# Designing a nanobody against a GIY-YIG domain protein

The surface covered by this binder is built mostly from β-strands and their neighbouring loops. One strand presents aromatic side chains, while an adjacent patch combines aliphatic residues, a glycine-rich turn and an acidic side chain. The target is a GIY-YIG domain-containing protein from the Bacteroidota/Chlorobiota group, possibly just one domain of it, and the binder is a 113-residue nanobody.

Target sequence: MFDELEKYKQKDHFFFMGEEEEIYSVCNAPRAESGVYIVYALQGGGIELVYIGSSGKVNNKGKIRHQLGGLYDEIVGLHMFAKETRKKSLGQKLKAEKIEALDVYWYVTLDSENKDIPLFVKATIMQRFYEMSGRLPRWNKEF

Starting nanobody: DVQLVESGGGLVQPGGSLRLSCAASESIFKKKAMAWYRQGPGEQRELVAVIIKKDIAFYADSVKGRFTISRDNAKNMVYLLMSNLRPEDTAVYYCNRNSRRPWGQGTQVTVSS

All structures and outcomes here come from computation, and none has been measured. Numbering is sequential along each chain and follows no antibody scheme.

Initially, binder Ala33, Leu47, Val50 and Asn98 surround target Phe15, and binder Tyr37 meets target His13. Binder Phe58 lies along the target's Leu42–Ile47 turn, beside target Glu100. Each step modifies the best design so far, called the reference, and is compared with it.

## 1. Asn98His

With this CDR3 substitution, the modelled interaction gets weaker. Asn98 rests against target Phe14 and Phe15 and hydrogen-bonds to the Phe15 backbone, whereas histidine only grazes target His13 and Val26. The binder shifts, probably because the ring cannot reproduce the small amide's fit against the strand. The starting design remains the reference.

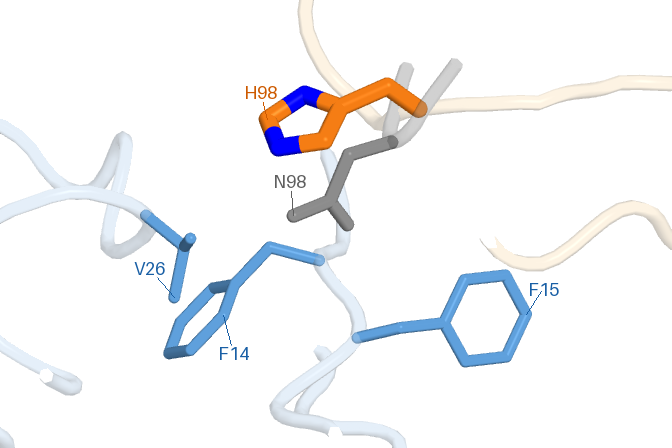
Asn98His near target Phe14, Phe15 and Val26, with the old side chain in gray, the new one in orange and target residues in blue. Here and below, any dashes link polar atoms that lie close in one sampled model; only those that persist from model to model count as bonds in the text.

## 2. Ile52Thr

Threonine at this CDR2 position is predicted to destabilize the complex greatly. Ile52 touches target Met17, Glu100 and Ala101, but the variant has no reliable placement on the target. Losing nonpolar surface may contribute, and isoleucine stays.

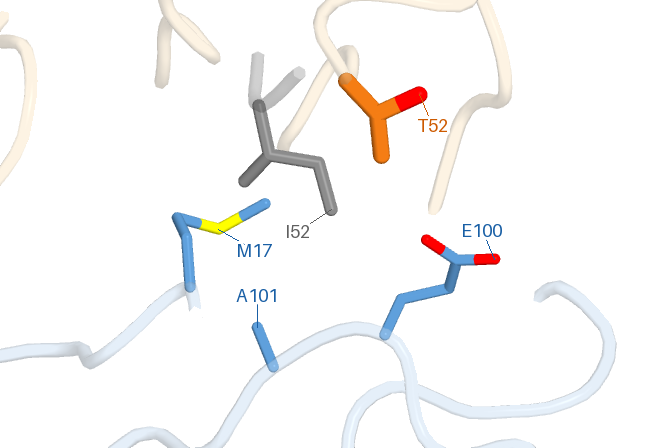
Ile52Thr with target Met17, Glu100 and Ala101.

## 3. Ile52Leu

The modelled interface deteriorates sharply with leucine, and again no dependable binding geometry emerges. Leucine matches isoleucine in size and hydrophobicity, while threonine shares its β-branching. Since neither suffices, the site seems to need isoleucine's shape and nonpolar character together.

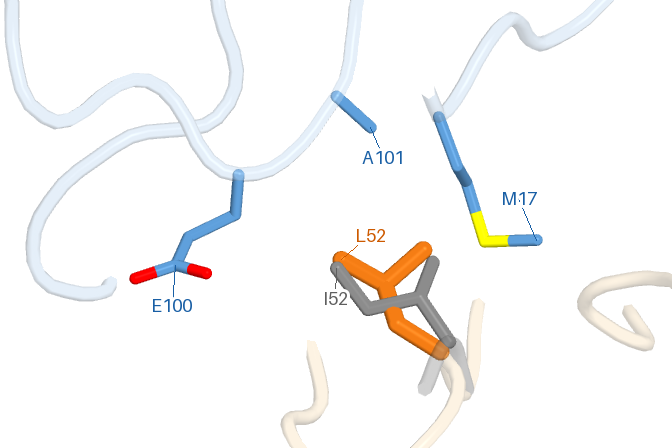
Ile52Leu, laid onto the earlier design's pose, with target Met17, Glu100 and Ala101.

## 4. Ala33Leu

This CDR1 substitution is predicted to stabilize the complex. Alanine reaches only target Phe15, while leucine also reaches Met17, plausibly filling space between two hydrophobic side chains. Elsewhere, binder Lys31 loses its salt bridge to target Glu20, and binder Gln44 gains a hydrogen bond to the backbone of target Lys9. The Leu33 design becomes the reference.

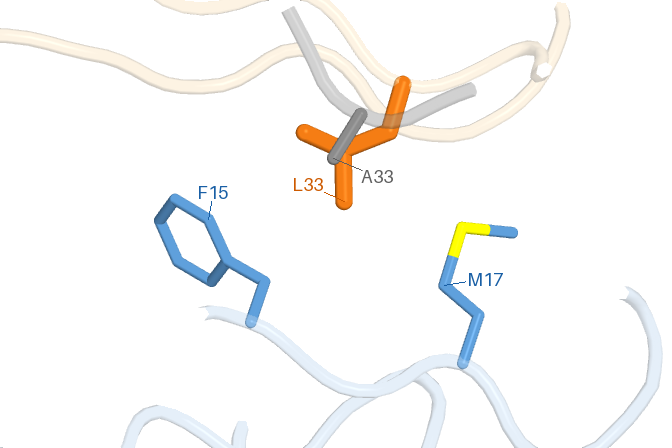
Ala33Leu beside target Phe15 and Met17.

## 5. Lys53Gly, Phe58Tyr and Arg100Gln

Together, these leave the modelled interaction essentially unchanged. Tyr58 keeps the ring's contacts and adds a hydrogen bond to the backbone of target Gln43. However, Gly53 gives up the salt bridge that Lys53 makes with target Glu100 in the reference, and binder Gln100 loses arginine's bond to the backbone of target Ser25. Gains and losses may cancel, and the reference stands.

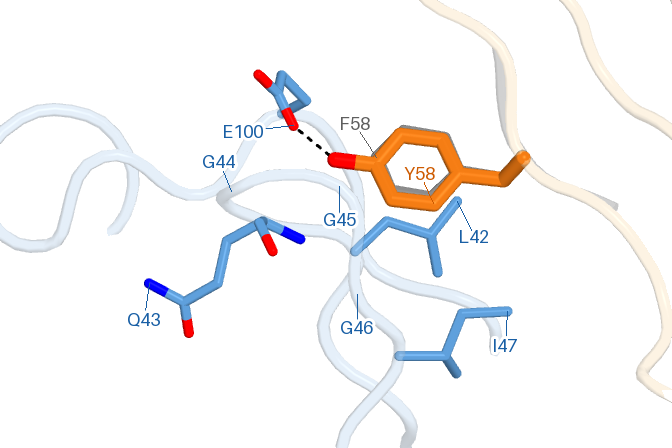
Phe58Tyr with the target's Leu42–Ile47 turn and Glu100.

## 6. Ile56His and Phe58Leu

The modelled interaction gets much weaker with this CDR2 pair. His56 forms hydrogen bonds to target Glu100 and the Gly45 backbone, but Leu58 retains only target Leu42 from phenylalanine's broad footprint. Glycines leave the backbone exposed, which suits a flat ring, so losing that ring is a plausible cause. Neither substitution is kept.

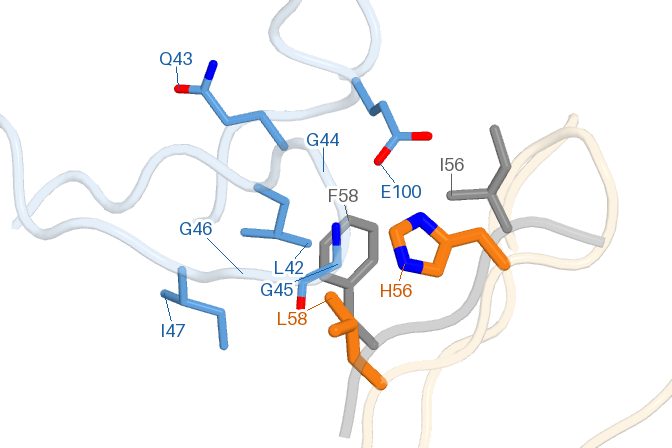
Ile56His and Phe58Leu beside target Leu42–Ile47 and Glu100.

## 7. Lys32Thr, Asn98Val and Ser99Tyr

A large destabilization is predicted for this combination, and the binder's position becomes uncertain. Lys32 has no persistent target contact in the reference, but Asn98 hydrogen-bonds to the backbone of target Phe15, and Ser99 to target Asp12. Valine lacks a polar side chain and tyrosine is far bulkier than serine, so either could disturb CDR3. All three are discarded.

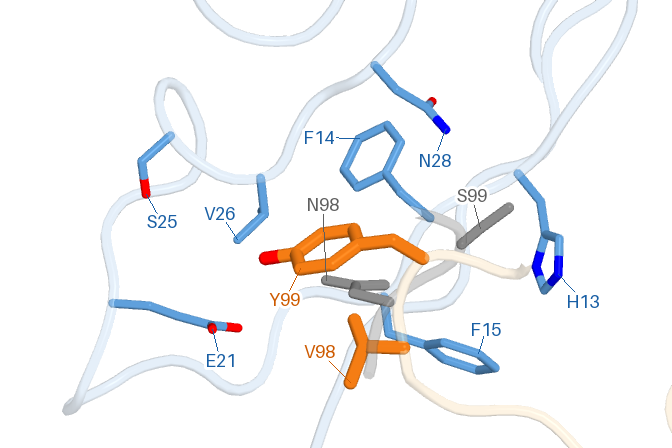
Asn98Val and Ser99Tyr near target His13, Phe14, Phe15, Val26 and Asn28.

## 8. Phe58Ile and Arg100Asn

Here the modelled interface deteriorates. Ile58 still touches target Leu42, Gly45 and Ile47, but loses Gln43, Gly46 and Glu100. Binder Asn100 bonds to the backbone of target Val26 in place of Ser25. Reduced coverage of the turn may outweigh new hydrogen bonds from binder Ser99, and the reference is retained.

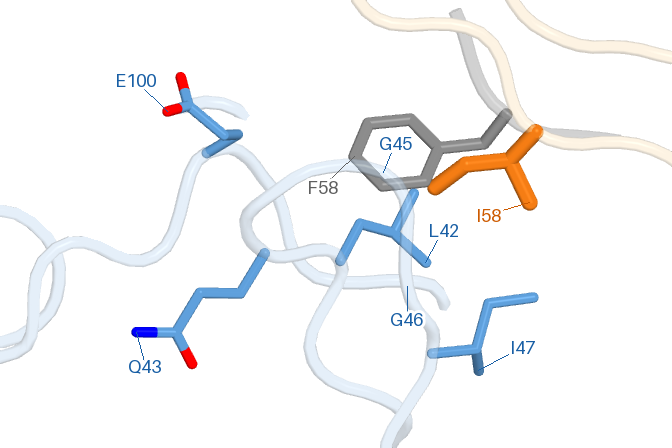
Phe58Ile with target Leu42, Gln43, Gly45, Gly46, Ile47 and Glu100.

## 9. Val50Glu, Lys53Ser and Ser99Gly

These substitutions are predicted to destabilize the complex severely, leaving no trustworthy arrangement of the chains. Glu50 puts a charge where valine meets target Phe15, which is likely costly. The other two remove side chains that bond to target Glu100 and Asp12, so the cause cannot be isolated. None is carried forward.

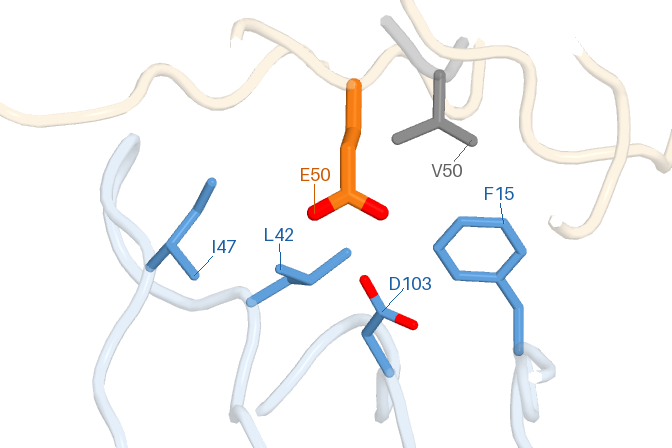
Val50Glu near target Phe15, Leu42, Ile47 and Asp103.

## 10. Phe58Trp

With tryptophan, the modelled interaction gets weaker. The larger ring covers the same residues of the target's turn but no longer touches target Glu100. Because this substitution is made alone, it suggests that aromatic character is insufficient and that ring size matters too. Phe58 stays.

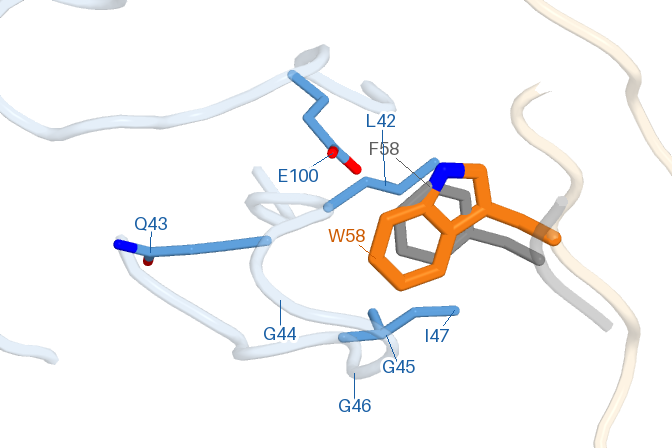
Phe58Trp against target Leu42–Ile47 and Glu100.

## 11. Leu33Asp and Phe58Gly

The modelled interface deteriorates greatly. Asp33 loses target Met17 and sets a carboxylate against Phe15, while Gly58 only brushes the turn. The binder adopts a different orientation, perhaps because two hydrophobic contact sites are eroded at once. The pair is dropped.

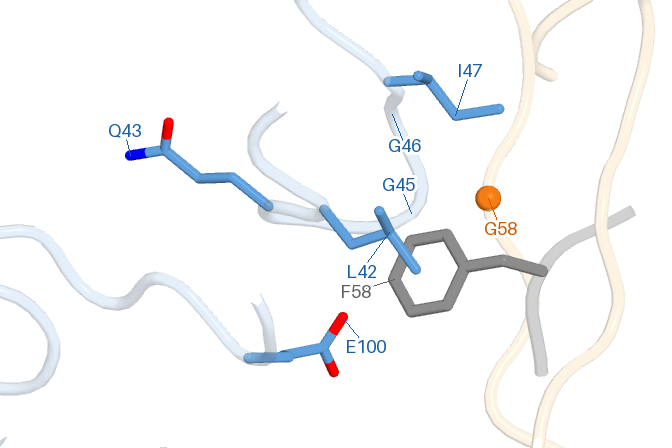
Phe58Gly with target Leu42, Gln43, Gly45, Gly46, Ile47 and Glu100.

## 12. Ala35Trp and Phe58Thr

This pair is predicted to destabilize the complex markedly, and no credible docking is found. Ala35 lies at the edge of contact with target Phe15, where tryptophan may not fit, and threonine is probably too small to cover the turn. Either could be responsible, and the reference is unchanged.

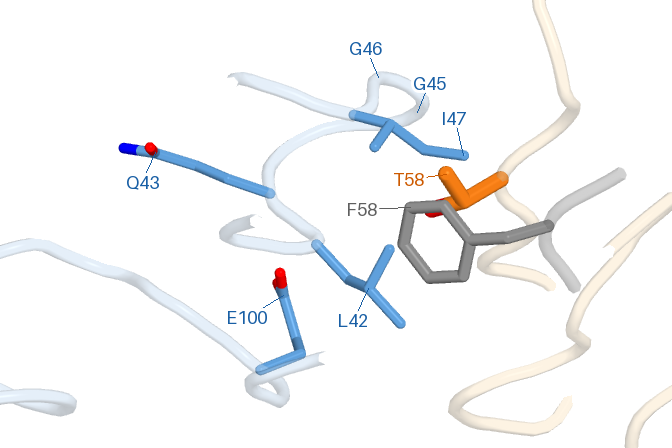
Phe58Thr near target Leu42, Gln43, Gly45, Gly46, Ile47 and Glu100.

## 13. Lys32Asn and Asn98Pro

The modelled interaction weakens with these substitutions. Neither residue at position 32 makes a lasting target contact. Pro98 still touches target Phe15 but loses Phe14 and the backbone hydrogen bond. The binder shifts, breaking the bond between its Tyr37 and target His13. As in step 1, Asn98 appears to hold the binder in register, and the reference stands.

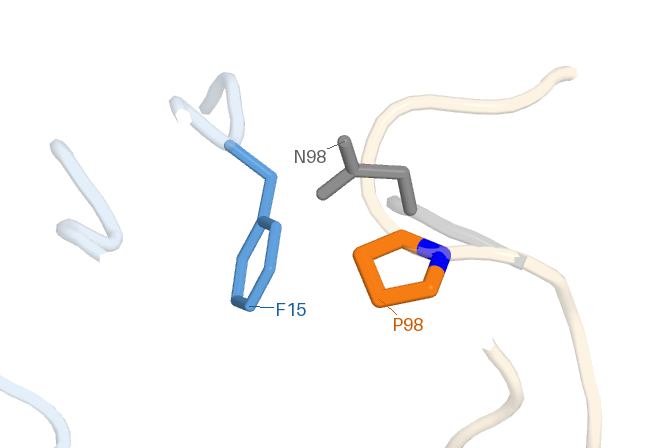
Asn98Pro beside target Phe15, with the old binder laid onto the new pose.

## 14. Ile56Ser and Phe58Tyr

The modelled interface improves with this pair. Ser56 replaces a nonpolar contact with a hydrogen bond to target Glu100. Tyr58 still covers the turn and hydrogen-bonds to Glu100 and the backbone of target Gln43 and Gly44. Hydroxyls suit a carboxylate and exposed backbone. Tyr58 brings no net gain in step 5, so the two may cooperate, although neither is tested alone. Both enter the reference.

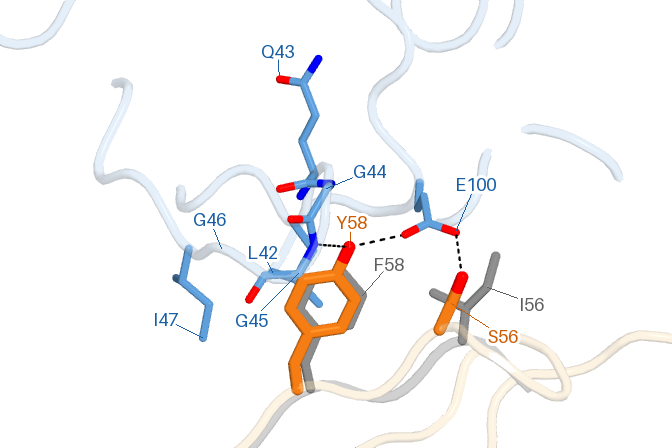
Ile56Ser and Phe58Tyr with target Leu42–Ile47 and Glu100.

## 15. Lys31Arg, Lys53Gly and Arg100Met

With these three, the modelled interaction gets stronger. Lys31 only skims target Met17 and Glu20, whereas Arg31 lies against Met17, hydrogen-bonds to the Phe15 backbone and forms a salt bridge with Glu21. Binder Gly53 and Met100 give up bonds to target Glu100 and Ser25, respectively. Arginine's reach and multiple donors offer a likely explanation, though its effect is not isolated. This variant becomes the reference.

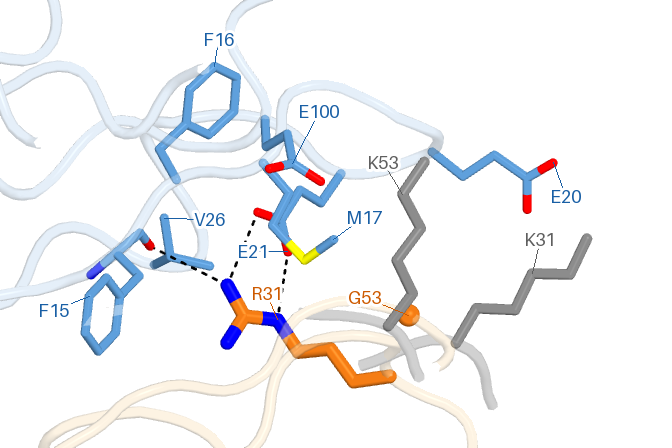
Lys31Arg and Lys53Gly with target residues including Phe15, Met17, Glu21 and Glu100.

## 16. Arg31Tyr, Ser56Ile and Ser99Asn

This combination is predicted to destabilize the complex. Tyr31 keeps none of arginine's contacts, and Ile56 cannot hydrogen-bond to target Glu100. Asn99 still bonds to target Asp12 and gains a bond to the His13 backbone, but the link to Asn28 disappears. The lost polar contacts probably add up, and the substitutions are not kept.

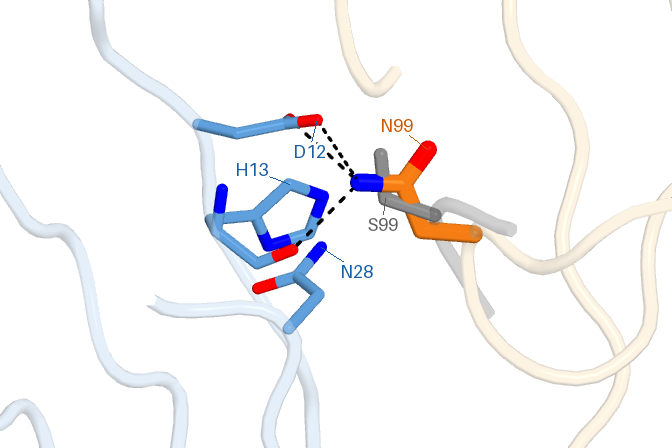
Ser99Asn with target Asp12, His13 and Asn28.

## The resulting design

The best design overall comes from step 15 and carries Lys31Arg, Ala33Leu, Lys53Gly, Ile56Ser, Phe58Tyr and Arg100Met. Its modelled interaction is much stronger than that of the starting nanobody, and its interface is predicted with confidence.

Final nanobody: DVQLVESGGGLVQPGGSLRLSCAASESIFKRKLMAWYRQGPGEQRELVAVIIGKDSAYYADSVKGRFTISRDNAKNMVYLLMSNLRPEDTAVYYCNRNSMRPWGQGTQVTVSS

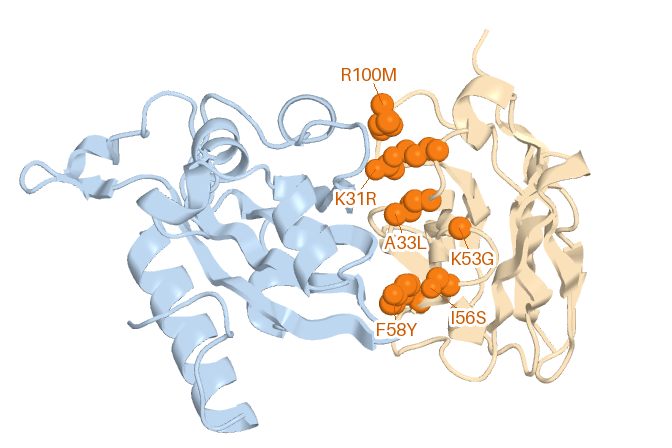
The final complex, with the target in pale blue, the binder in pale orange and side chains that differ from the start as orange spheres.

## What this target wants from a binder

Around target Phe15 and Met17, the predictions favor nonpolar side chains: leucine at binder position 33, supported by Leu47 and Val50. Along the same strand, they favor small polar residues at binder positions 98 and 99, namely asparagine and serine, while Tyr37 meets target His13. Binder Arg31 links this region to target Glu21.

At the target's glycine-rich turn, they favor a single aromatic ring at binder position 58. The best combination pairs Tyr58 with Ser56, both hydrogen-bonding to target Glu100, with binder Ile52 alongside. Binder positions 53 and 100 appear more permissive, since the best design has no steady target contact at either.

The predictions argue against replacing Ile52 or Asn98, and against tryptophan at position 58. On less direct evidence from combined substitutions, they also disfavor nonaromatic residues at 58, acidic residues at 33 or 50, and bulky ones at 35 or 99.